# A nanobody against the chemotaxis protein CheW

The target was the purine-binding chemotaxis protein CheW from Piscibacillus.

Target sequence: MENQKFIVFKLDQEFYAIPVRLVQSIERIQSITRVPNTKSFVKGIMNLRGIITPVIDLRERLKLNAKAEDDHTRVIIAHLQDDSTGLIVDEANDVIEIDESNIKPTPETFDQVQMDYITGVIKDEDRLIVLLDLNQIFNSELVQLVE

Starting nanobody, numbered sequentially along the chain: DVQLVESGGGLVQAGGSLRVSCAASGRTSSIIDMGWFRQAPGKEREFVAAIIWSDGSTYYADSVKGRFTISRDSAKNTVYLQMNSLKPEDTAVYYCAAAPIFSVDRYDSLSLYDYWGQGTQVTVSS

The predicted pose of the binder on its target:
């Protein structure tokens, strides 16, 4: 069975992961220019070394409590369909390699909303890591980052 | 897969300069970050420098800042390390490494890098 590499990030007290192949880089947060008429989770645009990248607050997108930025805050630059989007997260300093057979299905007792964009769970000896499907999180509504 | 081949190592006097090169071949489109690491006899492999493939941003270990310069030739899929003002403590085997991602937190960590060259010896005589 082939190993897969994942970026592990944190929102609140929970660990999440996405495949490395969907990630371009993990950056420190930079100045964000607000764009009017955008959904509340859209923080604005960021100039990442000459490339204008929309940036969203992943806590707000997933309807979690807000958190002020600190030294651990990171922006994951992810490929979503044809474009790159920045995802603000609490931390993103871990990269893991997991055998595909160690990816477990989502328990049926989970909320239906969570099951829409959760593809599985990884049991890492001291933590549970929730695999996210970014394309499901930002489905056809991604083109509607503007209200 | 990706293959990395270093060249340009050798013997140089303290205060001198040397340039090492690393040519990447194979599935090079998967490379996002390339770096140089070094290992002196009896010591652990340590970070020297890294360059982000997409925008040319560079990062350096404190011990080499101002003396070493990493650069790339994107047309040749080649990375260079120009080493100036060399000291005997720079004596080491220099390894080229490549990663599928850049991380501001882990660019200096061995575990980020999936591909490694065989190394090239740099010896700085006093």
């Amino acid at each position: 069975m082939e190993n897969q590499k994942f970026i592990v990030f944190k929102l609140d007290q929970e660990f999440y992961a996405i495949p490395v192949r969907l990630v371009q880089s993990i950056e420190r947060i930079q100045s964000i220019t607000r764009v009017p008429n955008t959904k509340s989770f859209v923080k604005g645009i960021m100039n990442l070394r000459g490339i204008i990248t929309p940036v969203i607050d992943l806590r707000e997108r997933l309807k979690l409590n807000a958190k002020a930025e600190d030294d651990h805050t990171r922006v994951i630059i992810a490929h979503l369909q044809d474009d790159s989007t920045g995802l603000i997260v609490d931390e993103a300093n871990d990269v893991i390699e997991i055998d595909e057979s160690n990816i477990k299905p989502t328990p049926e007792t989970f909320d239906q909303v969570q099951m829409d964009y959760i593809t599985g769970v990884i049991k890492d000896e001291d933590r549970l890591i929730v695999l996210l499907d970014l394309n499901q999180i930002f489905n056809s509504e991604l083109v509607q980052l503007v209200e | 897969d990706v293959q990395l081949v270093e060249s340009g190592g050798g013997l140089v006097q303290a205060g001198g300069s040397l340039r090492v090169s690393c040519a990447a071949s194979g599935r090079t489109s998967s490379i996002i970050d390339m770096g140089w690491f070094r290992q002196a006899p009896g010591k652990e492999r340590e970070f020297v420098a890294a360059i982000i493939w997409s925008d040319g941003s560079t990062y350096y270990a404190d011990s080499v800042k101002g003396r070493f310069t990493i650069s790339r030739d994107s047309a040749k899929n080649t990375v260079y390390l120009q080493m100036n003002s060399l000291k005997p403590e720079d004596t080491a085997v220099y390894y080229c490494a490549a990663a599928p991602i850049f991380s501001v937190d882990r660019y200096d960590s061995l575990s980020l890098y999936d591909y490694w060259g065989q190394g090239t010896q740099v010896t700085v005589s006093s």

All structures were predicted, and every statement about binding rests on a computed assessment of those models rather than on measurement.

## Trial 1: p.Asp105Pro

The change p.Asp105Pro, in the nanobody's CDR3, caused a large decrease in predicted affinity. In the starting design, Asp105 formed a salt bridge with the target's Arg74 and rested against its Asn93. The variant could not be placed on the target with confidence, so its contacts were unknown. Proline has no charge to offer an arginine and also restricts the backbone, and either property may have mattered. The starting design remained the current lead.

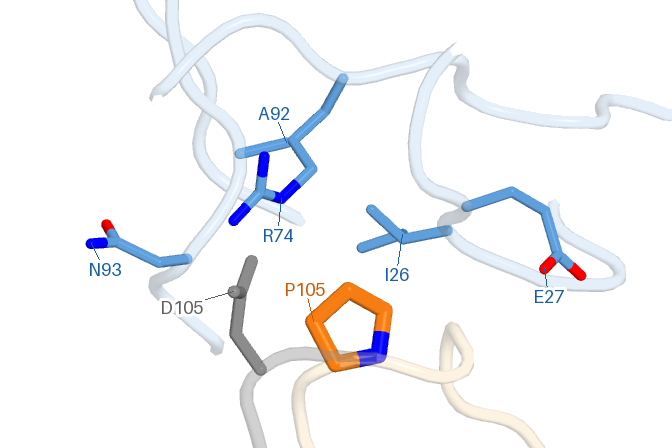
The p.Asp105Pro variant is laid onto the earlier pose near Arg74 and Asn93, with the old side chain in gray, the new one in orange and target residues in blue. In every panel, a dashed line is a polar contact in that particular model; only those that persist from model to model count as bonds in the text.

## Trial 2: p.Phe102Leu

Replacing the CDR3 phenylalanine, p.Phe102Leu, was predicted to be very harmful. Phe102 had lain against the target's Ser25 and Glu27, while its main chain made a hydrogen bond with that of Ile26, as neighboring β-strands do. No reliable pose emerged for the leucine variant. Leucine is hydrophobic too, but it lacks a broad, flat face, which suggested that the shape of the ring mattered on this stretch of target strand. Phe102 was retained.

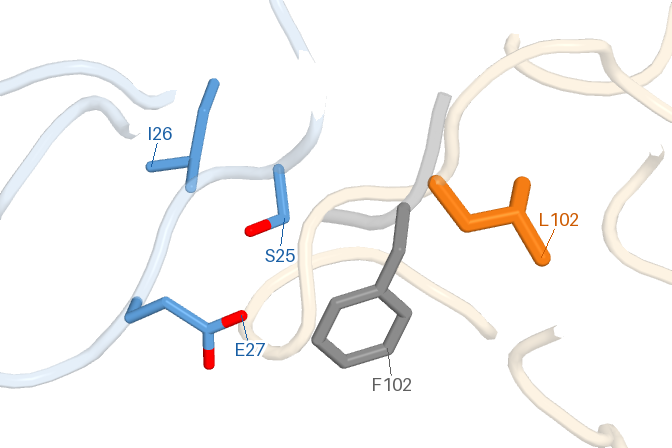
The p.Phe102Leu variant is superimposed on the earlier pose beside the target's Ser25, Ile26 and Glu27.

## Trial 3: p.Asp55Leu

With p.Asp55Leu, in CDR2, predicted affinity decreased. Asp55 had both packed against the target's Arg49 and formed a salt bridge with it. Leucine kept the packing and also reached the target's Ile51, but it could not pair with the positive charge. The added hydrophobic contact was apparently a poor exchange for the salt bridge, and the aspartate stayed.

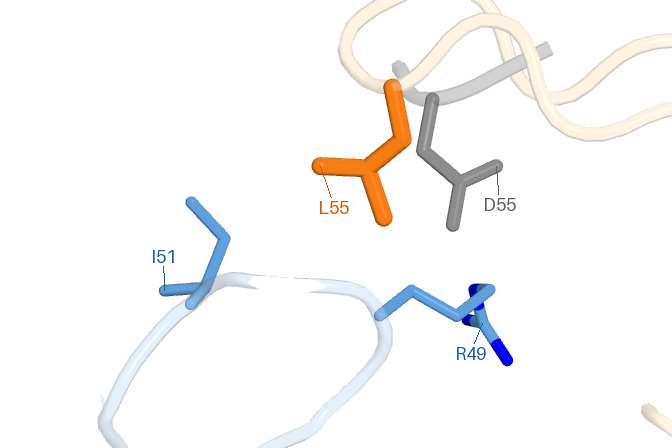
Position 55 is shown for p.Asp55Leu with the target's Arg49 and Ile51.

## Trial 4: p.Pro100Asn

The CDR3 change p.Pro100Asn increased predicted affinity. Pro100 had packed against the target's Val20, whereas asparagine only grazed Val23 and Gln24, so the residue's own contacts did not explain the gain.

One possibility was that removing the proline ring let the loop settle more comfortably along the target strand. In keeping with that idea, the new model showed the binder's Phe102 making a main-chain hydrogen bond to the target's Gln24 as well as to Ile26. The variant became the current lead.

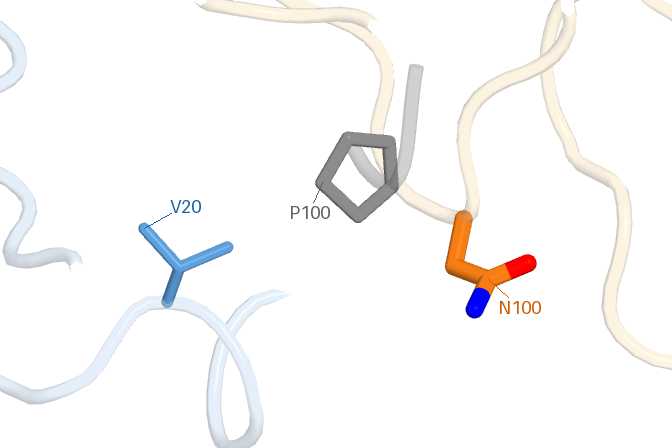
The site of p.Pro100Asn is shown next to the target's Val20.

## Trial 5: p.Phe102Thr

Predicted affinity fell sharply with p.Phe102Thr. Threonine preserved the main-chain hydrogen bonds to the target's Gln24 and Ile26, but the packing that the ring had made on Ser25 and Glu27 disappeared. A hydrogen bond from the binder's Ser57 to the target's Arg49 was also lost. Although threonine is well suited to β-strands, backbone pairing alone seemed insufficient here without a side chain to cover the adjacent surface. The change was discarded.

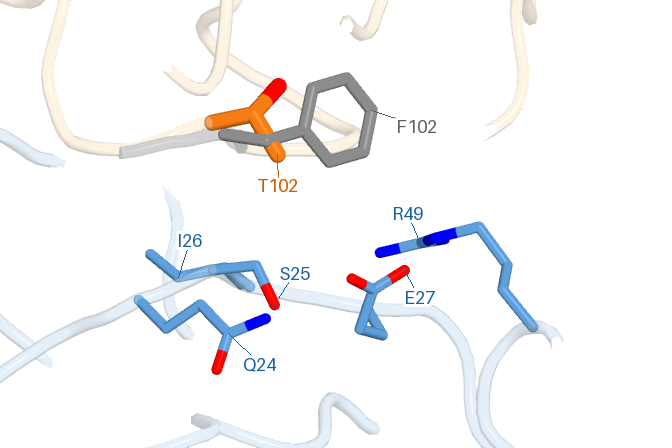
The change p.Phe102Thr is shown with target residues Gln24 to Glu27 and Arg49.

## Trial 6: p.Tyr59Lys

In CDR2, p.Tyr59Lys was predicted to be harmful. Tyr59 had made only slight contact with the target's Arg49. The lysine brought a positive charge close to the target's Arg28, and the hydrogen bond between the binder's Ser57 and Arg49 was lost. New packing of the binder's Arg106 on the target's Asp94 did not compensate. Repulsion between like charges was a plausible cause, and the current lead kept its tyrosine.

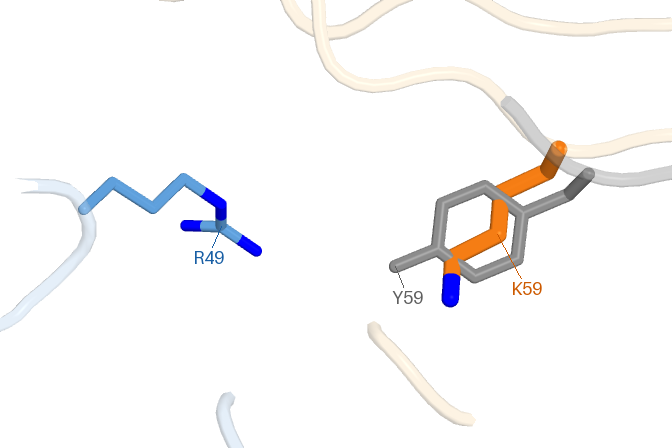
Position 59 is shown for p.Tyr59Lys near the target's Arg49.

## Trial 7: p.Tyr113Asn

A large drop in predicted affinity followed p.Tyr113Asn, in CDR3. Tyr113 had scarcely brushed the target's Lys5, yet the asparagine variant gave no trustworthy docking arrangement. So small a contact could not account for the result. The aromatic ring may have supported the fold of the long CDR3 loop, a role that a small polar residue would fill poorly. Tyr113 was left in place.

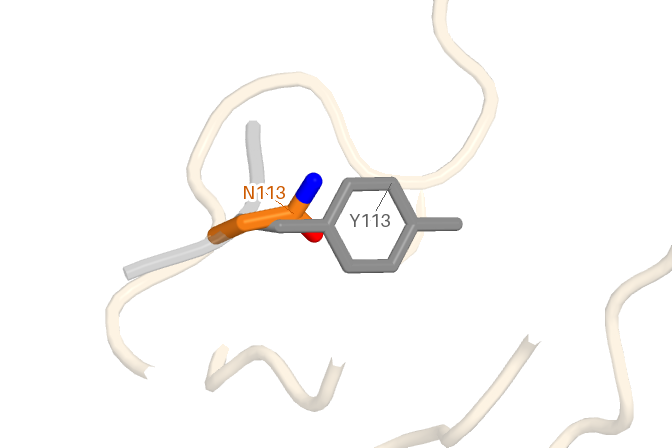
The p.Tyr113Asn variant is laid onto the earlier pose, with no target residue close enough to be drawn.

## Trial 8: p.Ile52Val

The CDR2 change p.Ile52Val left predicted affinity essentially unchanged. Isoleucine had packed against the target's Arg49, and valine did the same. Both are hydrophobic and β-branched, and the extra carbon of isoleucine appeared to add little to this contact. The change was harmless in the model but offered no advantage, so it was not carried forward.

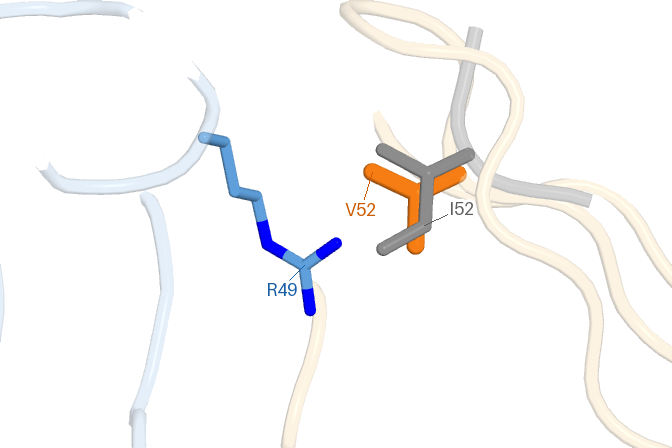
The change p.Ile52Val is shown beside the target's Arg49.

## Trial 9: p.Ser103Leu

Predicted affinity decreased when p.Ser103Leu was introduced into CDR3. Ser103 had rested on the target's Ile26. Leucine touched both Ile26 and Ile7, and the binder's Val104 gained packing on Ile26. At the same time, however, the binder's Ile101 lost contact with the target's Ile7 and Val20, and Val104 lost contact with Arg74.

The larger side chain seemed to have won its contacts by displacing its neighbors. A hydrophobic patch need not reward more bulk when another residue already occupies it. The serine was kept.

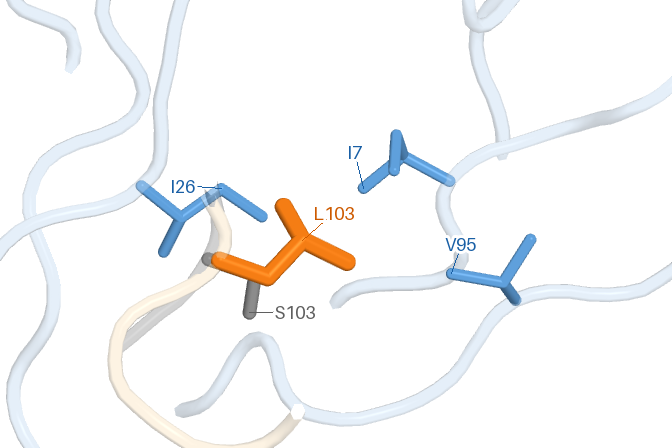
Position 103 is shown for p.Ser103Leu with the target's Ile7, Ile26 and Val95.

## Trial 10: p.Asp105Leu

The change p.Asp105Leu was predicted to be severely harmful. The aspartate had paired with the target's Arg74 and packed on Asn93, and with leucine the model again failed to settle on a dependable pose. Leucine is branched like aspartate and does not constrain the backbone as proline does. What the two replacements shared was the loss of the carboxylate, which pointed to the salt bridge as the likely requirement. Asp105 remained.

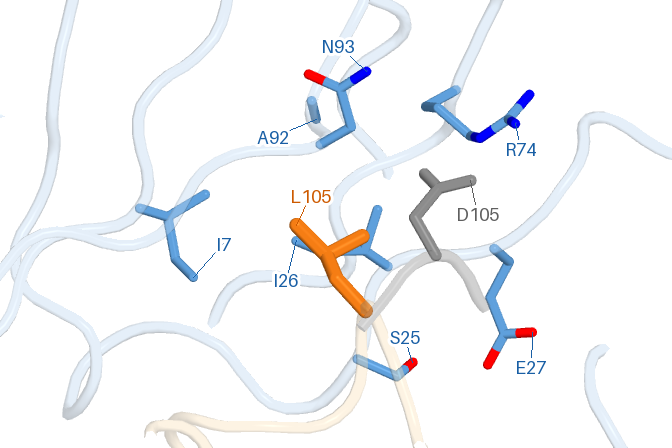
The p.Asp105Leu variant is superimposed on the earlier pose among target residues including Ile26, Arg74 and Asn93.

## Trial 11: p.Ile101Phe

With p.Ile101Phe, in CDR3, predicted affinity went down. Ile101 had sat on a hydrophobic patch formed by the target's Ile7, Val20 and Val23. Phenylalanine maintained those contacts and extended to Ile26 and Val95, so the contacts alone did not explain the loss. A rigid ring may simply have fitted the patch less well than a compact aliphatic side chain. The current lead kept Ile101.

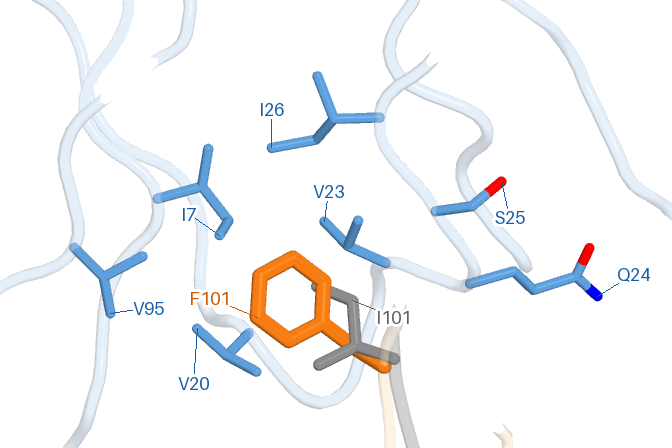
The change p.Ile101Phe is shown among target residues including Ile7, Val20, Val23, Ile26 and Val95.

## Trial 12: p.Phe102Leu

Made this time in the current lead, which carried Asn100, p.Phe102Leu again produced a large decrease in predicted affinity. Phe102 had paired its backbone with the target's Gln24 and Ile26 and laid its ring on Ser25 and Glu27. The leucine variant once more had no credible pose. The preference for phenylalanine over leucine thus held with either proline or asparagine at position 100, and the change was rejected.

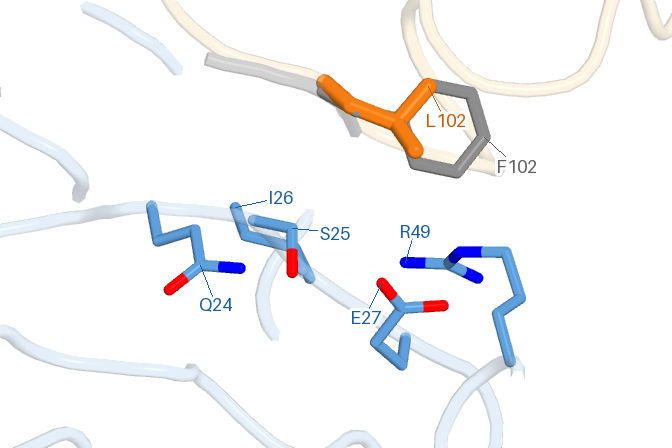
Position 102 is shown for p.Phe102Leu with target residues Gln24 to Glu27 and Arg49.

## Trial 13: p.Phe102Tyr

Adding a hydroxyl to the same ring, p.Phe102Tyr, was predicted to be harmful. Tyrosine reproduced both the backbone pairing with the target's Gln24 and Ile26 and the packing on Ser25 and Glu27. The binder's Ser57, however, lost its hydrogen bond to the target's Arg49.

The decrease was smaller than with leucine or threonine. Together, the variants suggested that the position needed an aromatic ring and that an added hydroxyl was unwelcome, perhaps because it disturbed the arrangement around Arg49. Phenylalanine stayed.

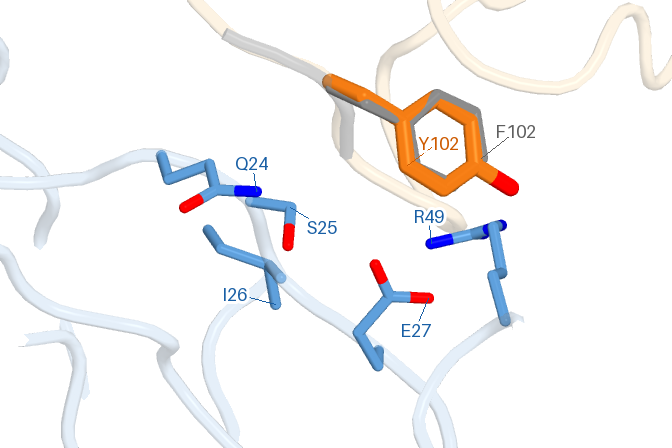
The change p.Phe102Tyr is shown alongside target residues Gln24 to Glu27 and Arg49.

## Trial 14: p.Ser54Tyr

The CDR2 change p.Ser54Tyr lowered predicted affinity. Ser54 had only just reached the target's Arg49, whereas tyrosine formed a hydrogen bond with it. That new bond did not explain the decrease. The arginine was already engaged by the binder's Asp55 and Ser57, so a bulky additional partner may have cost more to accommodate than it returned. The change was not kept.

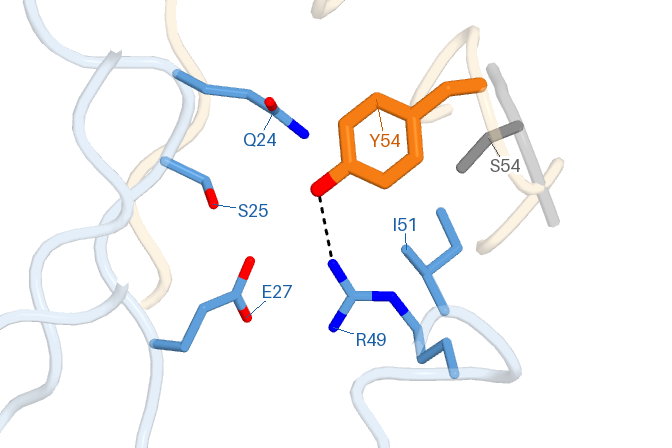
Position 54 is shown for p.Ser54Tyr with target residues including Glu27, Arg49 and Ile51.

## Trial 15: p.Ser111Ile

Predicted affinity increased with p.Ser111Ile, in CDR3. Ser111 had made a hydrogen bond through its backbone to the target's Lys5. Isoleucine kept that bond and added packing against Lys5, Val95 and Ile96. Nearby, the binder's Leu112 came to rest on Val95, while its Arg106 gained a hydrogen bond to the backbone of the target's Asn93 and a salt bridge with Asp94.

The branched hydrophobic side chain appeared to cover nonpolar surface that serine had left unused, and it may have steadied this part of the loop. Unlike leucine at position 103, it did so without costing its neighbors any contacts. The variant became the current lead.

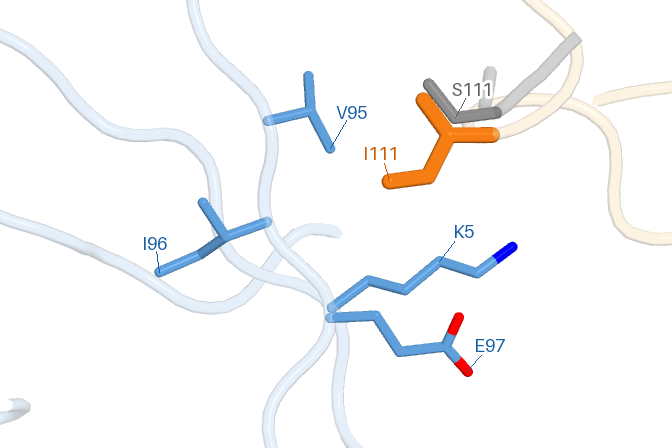
The change p.Ser111Ile is shown with the target's Lys5, Val95, Ile96 and Glu97.

## Trial 16: p.Val104Ile

In CDR3, p.Val104Ile made no appreciable difference to predicted affinity. Both residues formed a main-chain hydrogen bond with the target's Ile26 and packed against Glu27, Arg28 and Arg74. The site apparently had room for the extra carbon but gained nothing from it, so Val104 was retained.

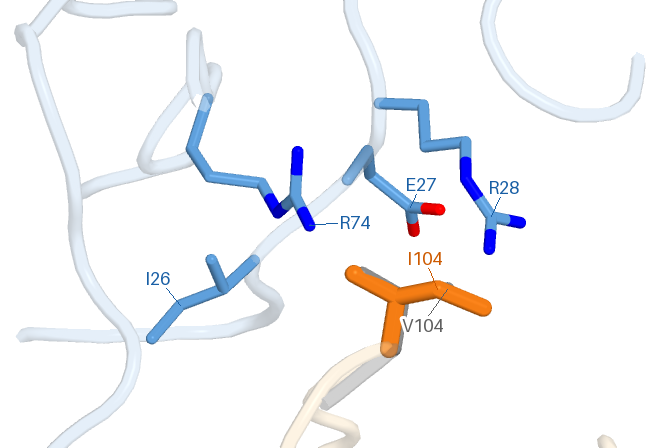
Position 104 is shown for p.Val104Ile with the target's Ile26, Glu27, Arg28 and Arg74.

## The resulting design

The best design carried p.Pro100Asn and p.Ser111Ile. Its predicted affinity was far higher than that of the starting nanobody, and its interface was modelled with confidence.

Final sequence: DVQLVESGGGLVQAGGSLRVSCAASGRTSSIIDMGWFRQAPGKEREFVAAIIWSDGSTYYADSVKGRFTISRDSAKNTVYLQMNSLKPEDTAVYYCAAANIFSVDRYDSLILYDYWGQGTQVTVSS

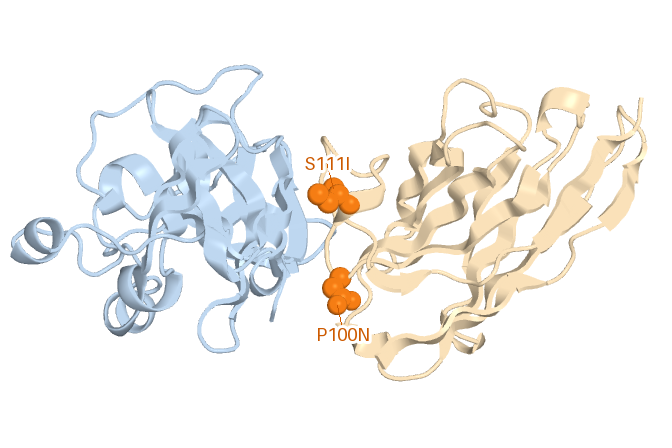
The whole final complex is shown with the target in pale blue, the binder in pale orange and the side chains that differ from the start as orange spheres.

## What CheW wants from a binder

The predictions favored a CDR3 that paired its backbone with the target strand at Gln24 and Ile26, using binder positions 102 and 104. Along this stretch they preferred isoleucine at 101 for the target's Ile7, Val20 and Val23, phenylalanine at 102 over Ser25 and Glu27, a small serine at 103, and either valine or isoleucine at 104. Asparagine did better than proline at 100. Further along the loop, isoleucine at 111 suited the target's Lys5, Val95 and Ile96, and tyrosine at 113 mattered despite its minimal contact.

The models also favored complementary charges, above all the binder's Asp105 against the target's Arg74, and its Asp55 against Arg49, beside which either isoleucine or valine served at binder position 52. Salt bridges from the binder's Arg106 to Asp94 and from its Asp114 to Lys5 were present too, although neither residue was varied.

The predictions argued against removing the carboxylate at 55 or 105, replacing the ring at 102 or 113, placing a positive charge at 59 near the target's Arg28, and adding bulk at 54, 101 or 103. Additional contacts raised predicted affinity where they covered unused hydrophobic surface and left the existing interactions intact.